The target is an HPt (histidine-containing phosphotransfer) domain-containing protein from Caulobacteraceae.

Target sequence: MTDPLAPLKARFRLRAAEDLERLERLWTEEPDSADIRRTVHDLAGSAGIFGHPALGEAALAIDDRYASGGHPEQPQMDLLLQRLREAAG

Starting minibinder sequence: MSELEKLLEKIEEQLKEVKRKVRREKKRIEFASRIIPELMEEEGPNSPPTKELIKLLKIFEKEYPELKRIEFKIREAVEKIKKKLKEQ

This is the structural model for those sequences.
Amino acid sequence: MTDPLAPLKARFRLRAAEDLERLERLWTEEPDSADIRRTVHDLAGSAGIFGHPALGEAALAIDDRYASGGHPEQPQMDLLLQRLREAAG
Amino acid sequence: MSELEKLLEKIEEQLKEVKRKVRREKKRIEFASRIIPELMEEEGPNSPPTKELIKLLKIFEKEYPELKRIEFKIREAVEKIKKKLKEQ
């Protein structure tokens, strides 16, 4: 075995597909949902570790927006969803 | 634009980049610190993914204070340049 994180990377890809579907629904139906913020926060910390640095950066940008008391903008969410599609395969 | 103003622009861009790296490293530490106990309960402390994350956390924790030190030094440089510009 050459990559000890391979099992976690596989789990992350499955979670990315689930996060994509859930965030697409929430952003449309409940854009103020705490689940969006929680999901973005977790991606900001995990995605780069599991081989998806661009997804991690997109998530970090939104997480910074929340920390400043703001709300994600449509282009930021569009980019995050695109990076999630790429990560999910 | 004066040479000092050009320097300020460059240094402010460097500050933005370092601040981004500091935030990223902090999020990595927070994530690893949260998931490692969960993995230990699920798979035991000797599983290869658990051992690798513990190794990574030690690296992140070593790098974070260095990034904070760099951020501080760049912030000091920004303040010095701004002070010189006000003296013009």

All structures and binding effects described here are computed rather than measured.

## Variant 1: L53->Q

The binder's L53, on helix 2, lies against the target's L5 and L8. With L53->Q, computed binding goes down sharply, and the starting design remains the incumbent. The variant cannot be placed reliably on the target, so its contacts are unknown. A polar amide is probably a poor partner for two leucines, which offer it no side-chain hydrogen bonds.

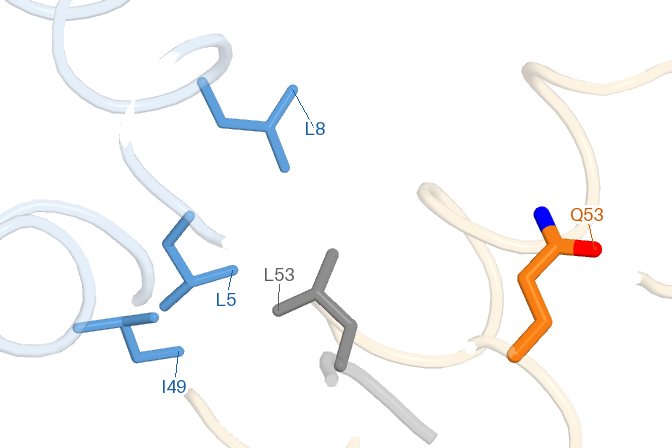
L53->Q is laid onto the earlier design's pose near target L5, L8 and I49, with the old side chain gray, the new one orange and the target's residues blue. Throughout, dashed lines are the polar contacts of just the one model drawn; the text goes by what most predictions agree on, which may be fewer bonds.

## Variant 2: K16->H/K27->A

Both substitutions fall on the binder's helix 1. K16 has no consistent partner, while K27 touches target H41, A44 and L60, hydrogen-bonds to H41 and forms a salt bridge with D63. Computed binding goes up, and this variant becomes the incumbent.

H16 also lacks a regular partner, and A27 touches only target A44. Binder E30 now hydrogen-bonds to H41, binder R28 moves from target I49 to G45, and binder F31 loses I49. The lysine's polar bonds may not have repaid the cost of partly burying its charge, though this pair alone cannot assign the credit.

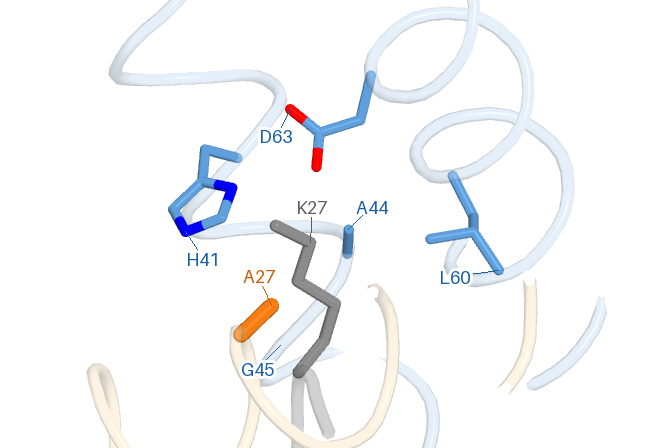
K27->A is shown with target H41, A44, G45, L60 and D63.

## Variant 3: R20->A/P49->L

Binder R20, on helix 1, rests on target L60, and binder P49, on helix 2, meets target L8. The pair sends computed binding down steeply. A20 only grazes L60, L49 reaches target L5, P7 and L8, and binder P48 loses target P4. Reduced cover of L60 could be responsible, as could the loss of a proline that shapes the start of helix 2.

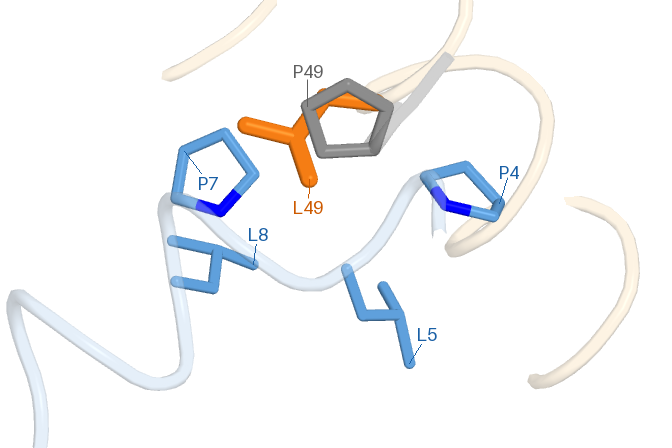
P49->L is shown with target P4, L5, P7 and L8.

## Variant 4: F31->D

The ring of binder F31, on helix 1, covers target G45, S46 and F50. Computed binding goes down by a wide margin. D31 forms a salt bridge with target R15 and a hydrogen bond to S46, but leaves G45 and F50, and several other contacts shift. The new polar bonds apparently cannot replace a broad ring lying over small residues and an aromatic neighbor.

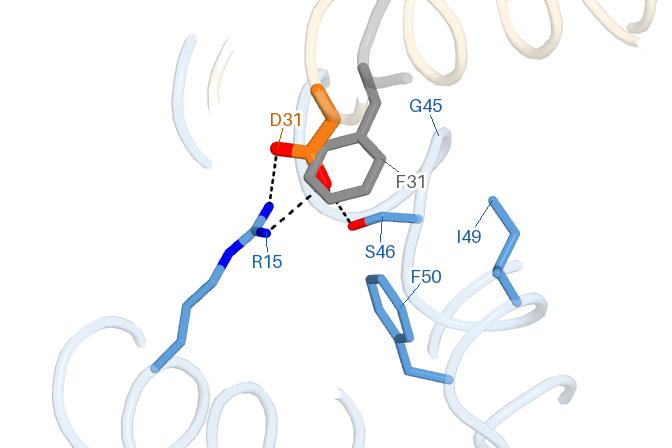
F31->D is shown with target R15, G45, S46, I49 and F50.

## Variant 5: A27->Q/E52->L

Binder A27 touches target A44, and binder E52, on helix 2, lies along target P4 and L5. The result is a large drop in computed binding. Q27 trades A44 for contact with target H41 and a hydrogen bond to D63, while binder R28 loses G45. L52 keeps the glutamate's partners. A polar group at 27 may again be costly, but the substitution at 52 could equally account for the drop.

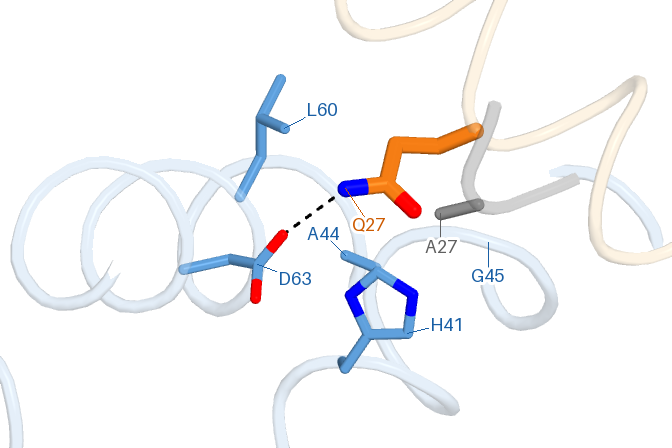
A27->Q is shown with target H41, A44, G45, L60 and D63.

## Variant 6: R24->K/E42->Q

On the binder's helix 1, R24 forms a salt bridge with target E57 and leans on L60, while E42 pairs with target R11. Computed binding holds about level, and the incumbent stays. K24 preserves both of the arginine's roles, whereas Q42 only brushes R11. Either positive side chain seems to serve at 24, and the bridge to R11 appears to add little.

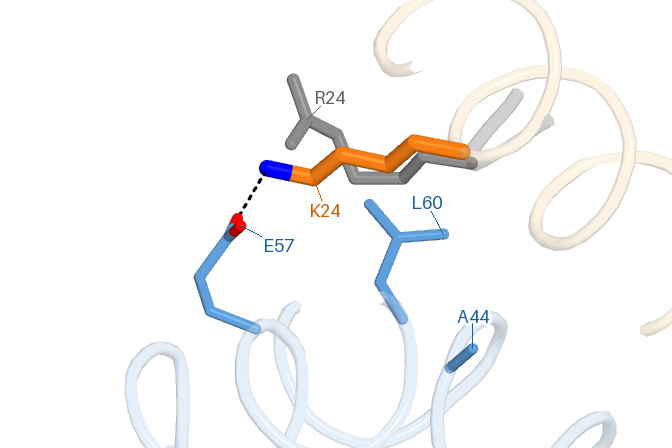
R24->K is shown with target A44, E57 and L60.

## Variant 7: R20->L

Binder R20 contacts target L60. With leucine in its place, computed binding goes up, making this the new incumbent, with H16 and A27 carried along.

L20 lies against both L60 and D64 of the target. One helical turn away, binder R23 gains contact with target L60 and D63, including a salt bridge to D63. Leucine probably gives L60 a better nonpolar partner and may let R23 settle against the aspartates.

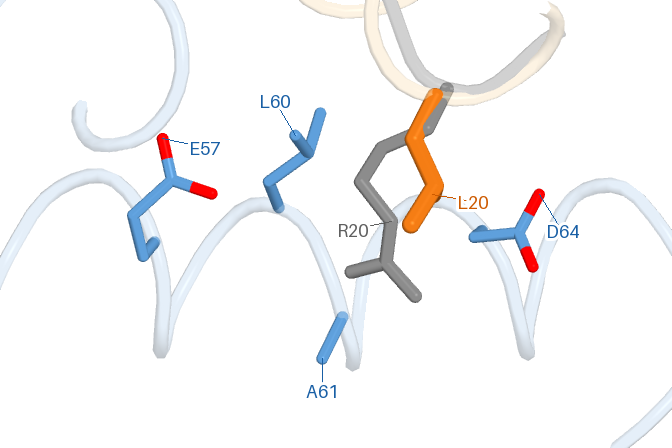
R20->L is shown with target E57, L60, A61 and D64.

## Variant 8: R34->Y/L53->Y

Binder R34, on helix 1, makes a salt bridge with target D42, and binder L53 touches target L5 and L8. Computed binding is essentially unchanged, so neither substitution is kept.

Y34 finds no lasting partner, while Y53 retains both leucines and extends to target I49 and F50. Binder I35 gains target L8, and binder R23 loses its bridge to D63. An aromatic ring seems to suit the nonpolar patch at 53, although gains there may be masking losses elsewhere.

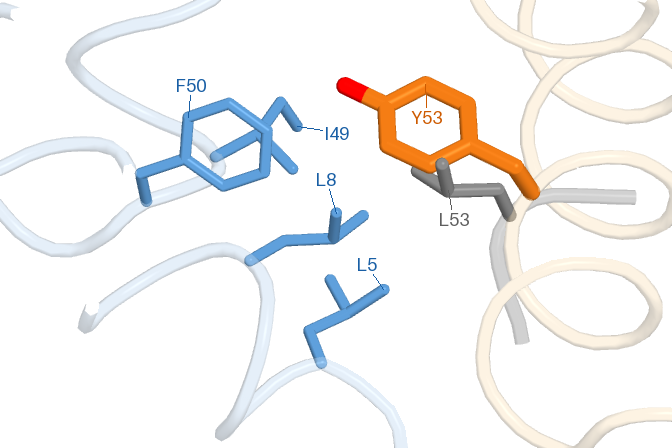
L53->Y is shown with target L5, L8, I49 and F50.

## Variant 9: R23->K

In the incumbent, binder R23 rests on target L60 and forms salt bridges with D63 and D64. Computed binding goes down with lysine. K23 holds on to D64 alone. Since the charge is the same, the likely difference is arginine's reach and its broad guanidinium group, which can engage neighboring carboxylates together.

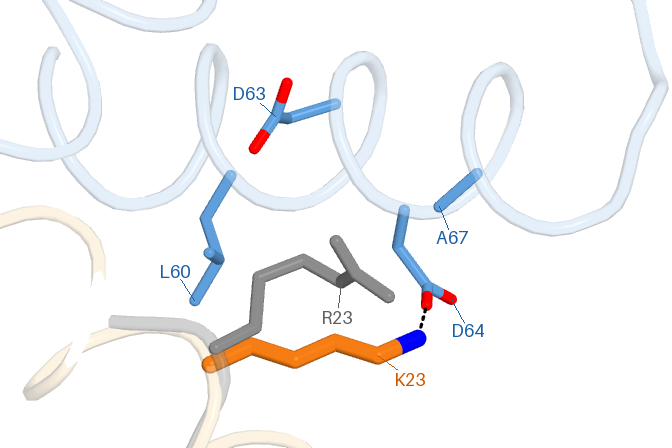
R23->K is shown with target L60, D63, D64 and A67.

## Variant 10: E30->K/E52->F

Binder E30, on helix 1, hydrogen-bonds to target H41, and binder E52 touches target P4 and L5. Together the substitutions bring computed binding down. K30 still touches H41 but without the hydrogen bond, F52 keeps the same partners, and binder P48 loses P4. The missing bond is one plausible cause, and the loss of glutamate at 52 is another.

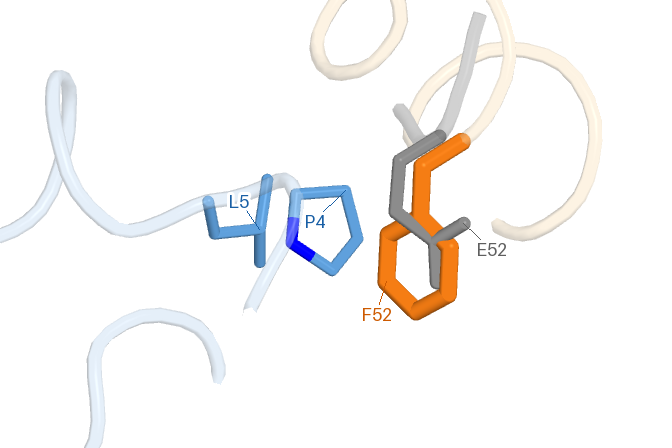
E52->F is shown with target P4 and L5.

## Variant 11: R24->Y/E52->W

Binder R24 pairs with target E57 and touches L60, while binder E52 sits beside target P4 and L5. Here computed binding goes down heavily. Y24 keeps L60 but cannot form the salt bridge, and W52 reaches no new partner. The positive charge at 24 may matter, though the tryptophan's effect cannot be separated from its loss.

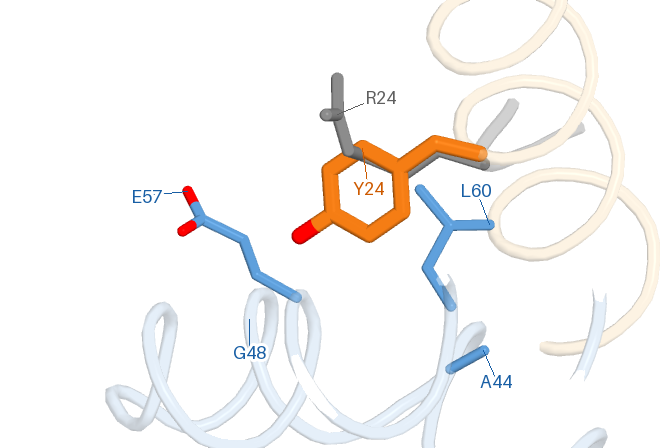
R24->Y is shown with target A44, E57, G48 and L60.

## Variant 12: H16->K

Binder H16 makes only glancing contact with target D64 in the incumbent. Restoring the original lysine leaves computed binding about where it was, and H16 stays. K16 has no regular contact with the target. This near equivalence suggests that K27->A supplied the gain in variant 2.

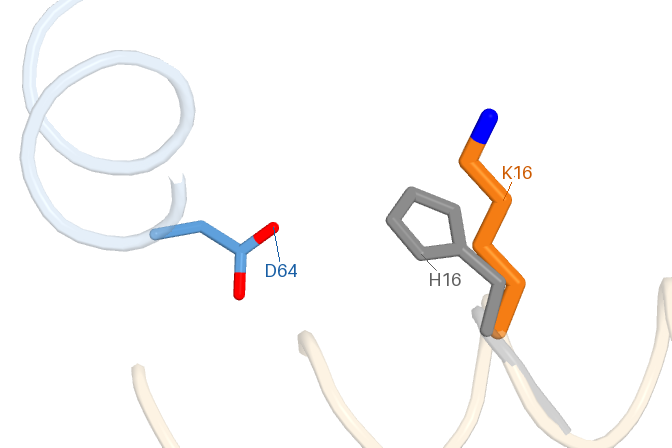
H16->K is shown with target D64.

## Variant 13: E30->A/E52->D

Binder E30 supplies the hydrogen bond to target H41, and binder E52 contacts target P4 and L5. Computed binding falls far below the incumbent's. A30 scarcely reaches H41, while D52 still meets P4 and L5. Losing the hydrogen bond may hurt, as may aspartate's shorter reach and weaker preference for helices. The contacts do not explain why such different replacements at 52 all accompany a decline.

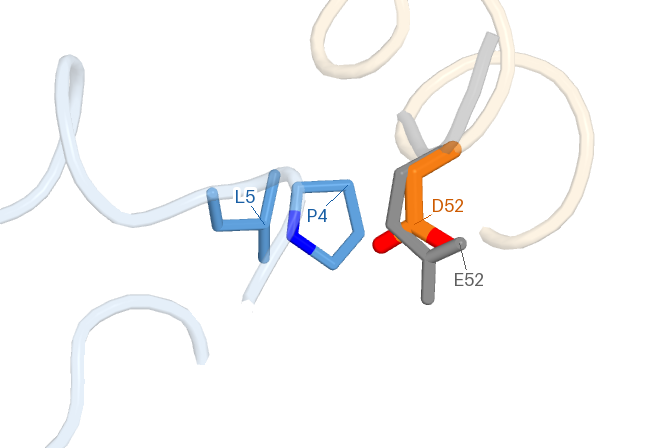
E52->D is shown with target P4 and L5.

## Variant 14: P48->M

Binder P48, at the start of helix 2, touches P4 in a loop of the target. Computed binding shows no real change, and the proline is retained. M48 keeps the contact, and binder P49 picks up target P7. At this edge of the interface, a longer nonpolar side chain seems to offer no advantage.

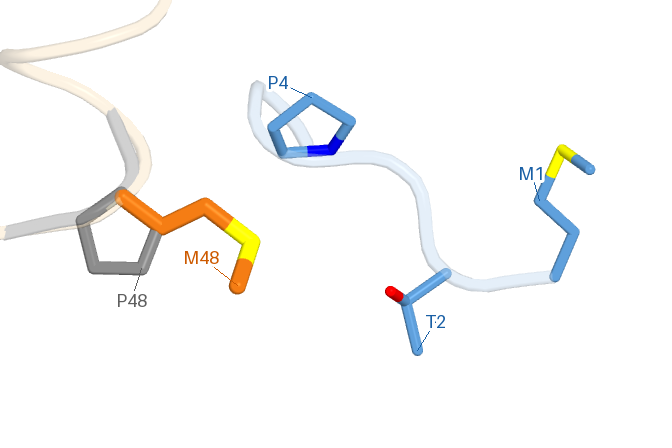
P48->M is shown with target M1, T2 and P4.

## Variant 15: F31->Y

Binder F31 spreads over target G45, S46 and F50. Tyrosine leaves computed binding much the same and is not carried forward. Y31 covers the same residues, and its hydroxyl gains no partner. Set beside the aspartate of variant 4, this suggests that the ring is what the surface favors.

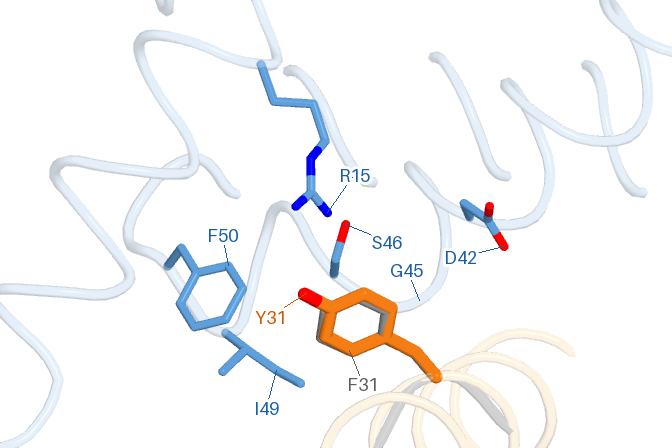
F31->Y is shown with target R15, D42, G45, S46, I49 and F50.

## Variant 16: A27->L

Binder A27 sits against target A44. With leucine, computed binding stays roughly level, so alanine remains. L27 adds target H41, but binder R23 loses some contact with D63 and its bridge to D64, and binder R28 shifts from G45 to I49. There is evidently room for a larger residue, so the original lysine's drawback was more likely its charge than its size.

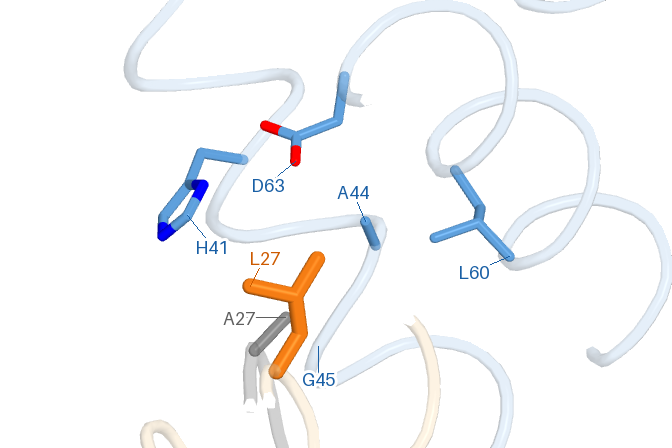
A27->L is shown with target H41, A44, G45, L60 and D63.

## Variant 17: E42->T/P48->A

Binder E42 forms a salt bridge with target R11, and binder P48 meets target P4. Computed binding hardly moves, and the incumbent stands. T42 has no persistent contact, while A48 still reaches P4. As in variants 6 and 14, both positions appear tolerant, perhaps because water competes for an exposed salt bridge and even a methyl group can touch P4.

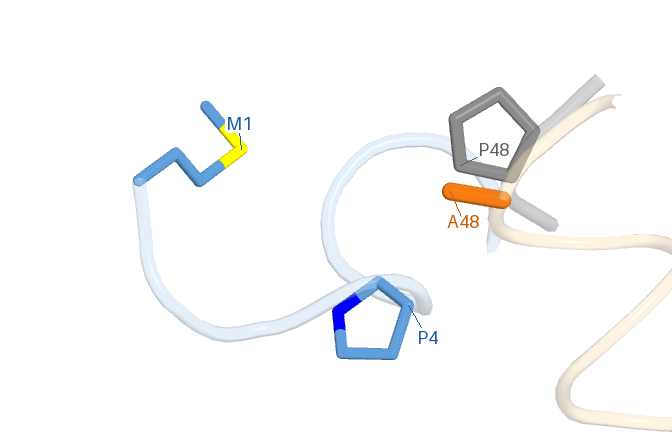
P48->A is shown with target M1 and P4.

## Variant 18: R23->V/P49->I

Binder R23 engages target L60, D63 and D64, and binder P49 touches target L8. Computed binding goes down markedly. V23 keeps only L60, although binder K19 now forms a bridge to target D64 and a hydrogen bond to S68. I49 in the binder touches target P7 and L8, and binder P48 loses P4. Given variant 9, losing the arginine probably contributes, and replacing P49 may add to the cost.

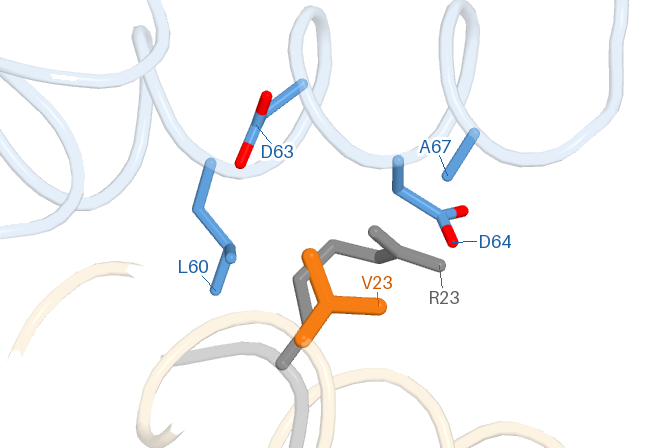
R23->V is shown with target L60, D63, D64 and A67.

## What the target favors

The best design overall is variant 7, which carries K16->H/R20->L/K27->A. Its computed binding is above the starting design's, and its interface is predicted with confidence.

Final sequence: MSELEKLLEKIEEQLHEVKLKVRREKARIEFASRIIPELMEEEGPNSPPTKELIKLLKIFEKEYPELKRIEFKIREAVEKIKKKLKEQ

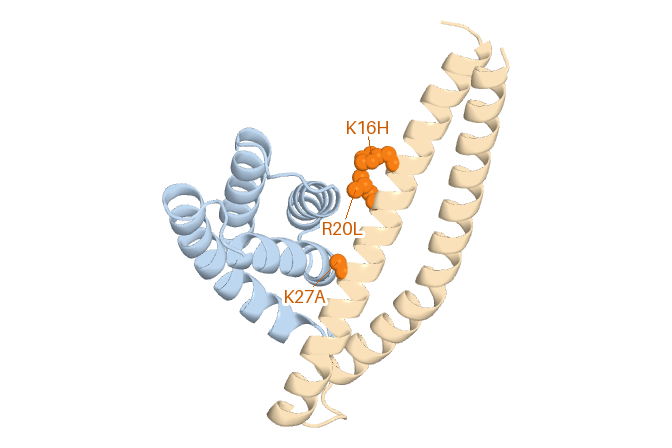
The whole final complex is shown with the target pale blue, the binder pale orange and the side chains that differ from the start as orange spheres.

On the binder's helix 1, the predictions favor leucine at 20 against target L60, arginine at 23 beside target D63 and D64, alanine or leucine at 27 against target A44, and an aromatic ring at 31 over target G45, S46 and F50. On helix 2, they favor leucine, or possibly tyrosine, at 53 against target L5 and L8.

They also lean toward keeping the binder's positive charge at 24, its glutamates at 30 and 52, and its proline at 49, although these positions changed only in pairs. Binder positions 16, 42 and 48 appear forgiving.

The substitutions to avoid, by these predictions, are lysine at 23 or 27, aspartate at 31 and glutamine at 53. A new salt bridge is not expected to repay the loss of good nonpolar cover on this target.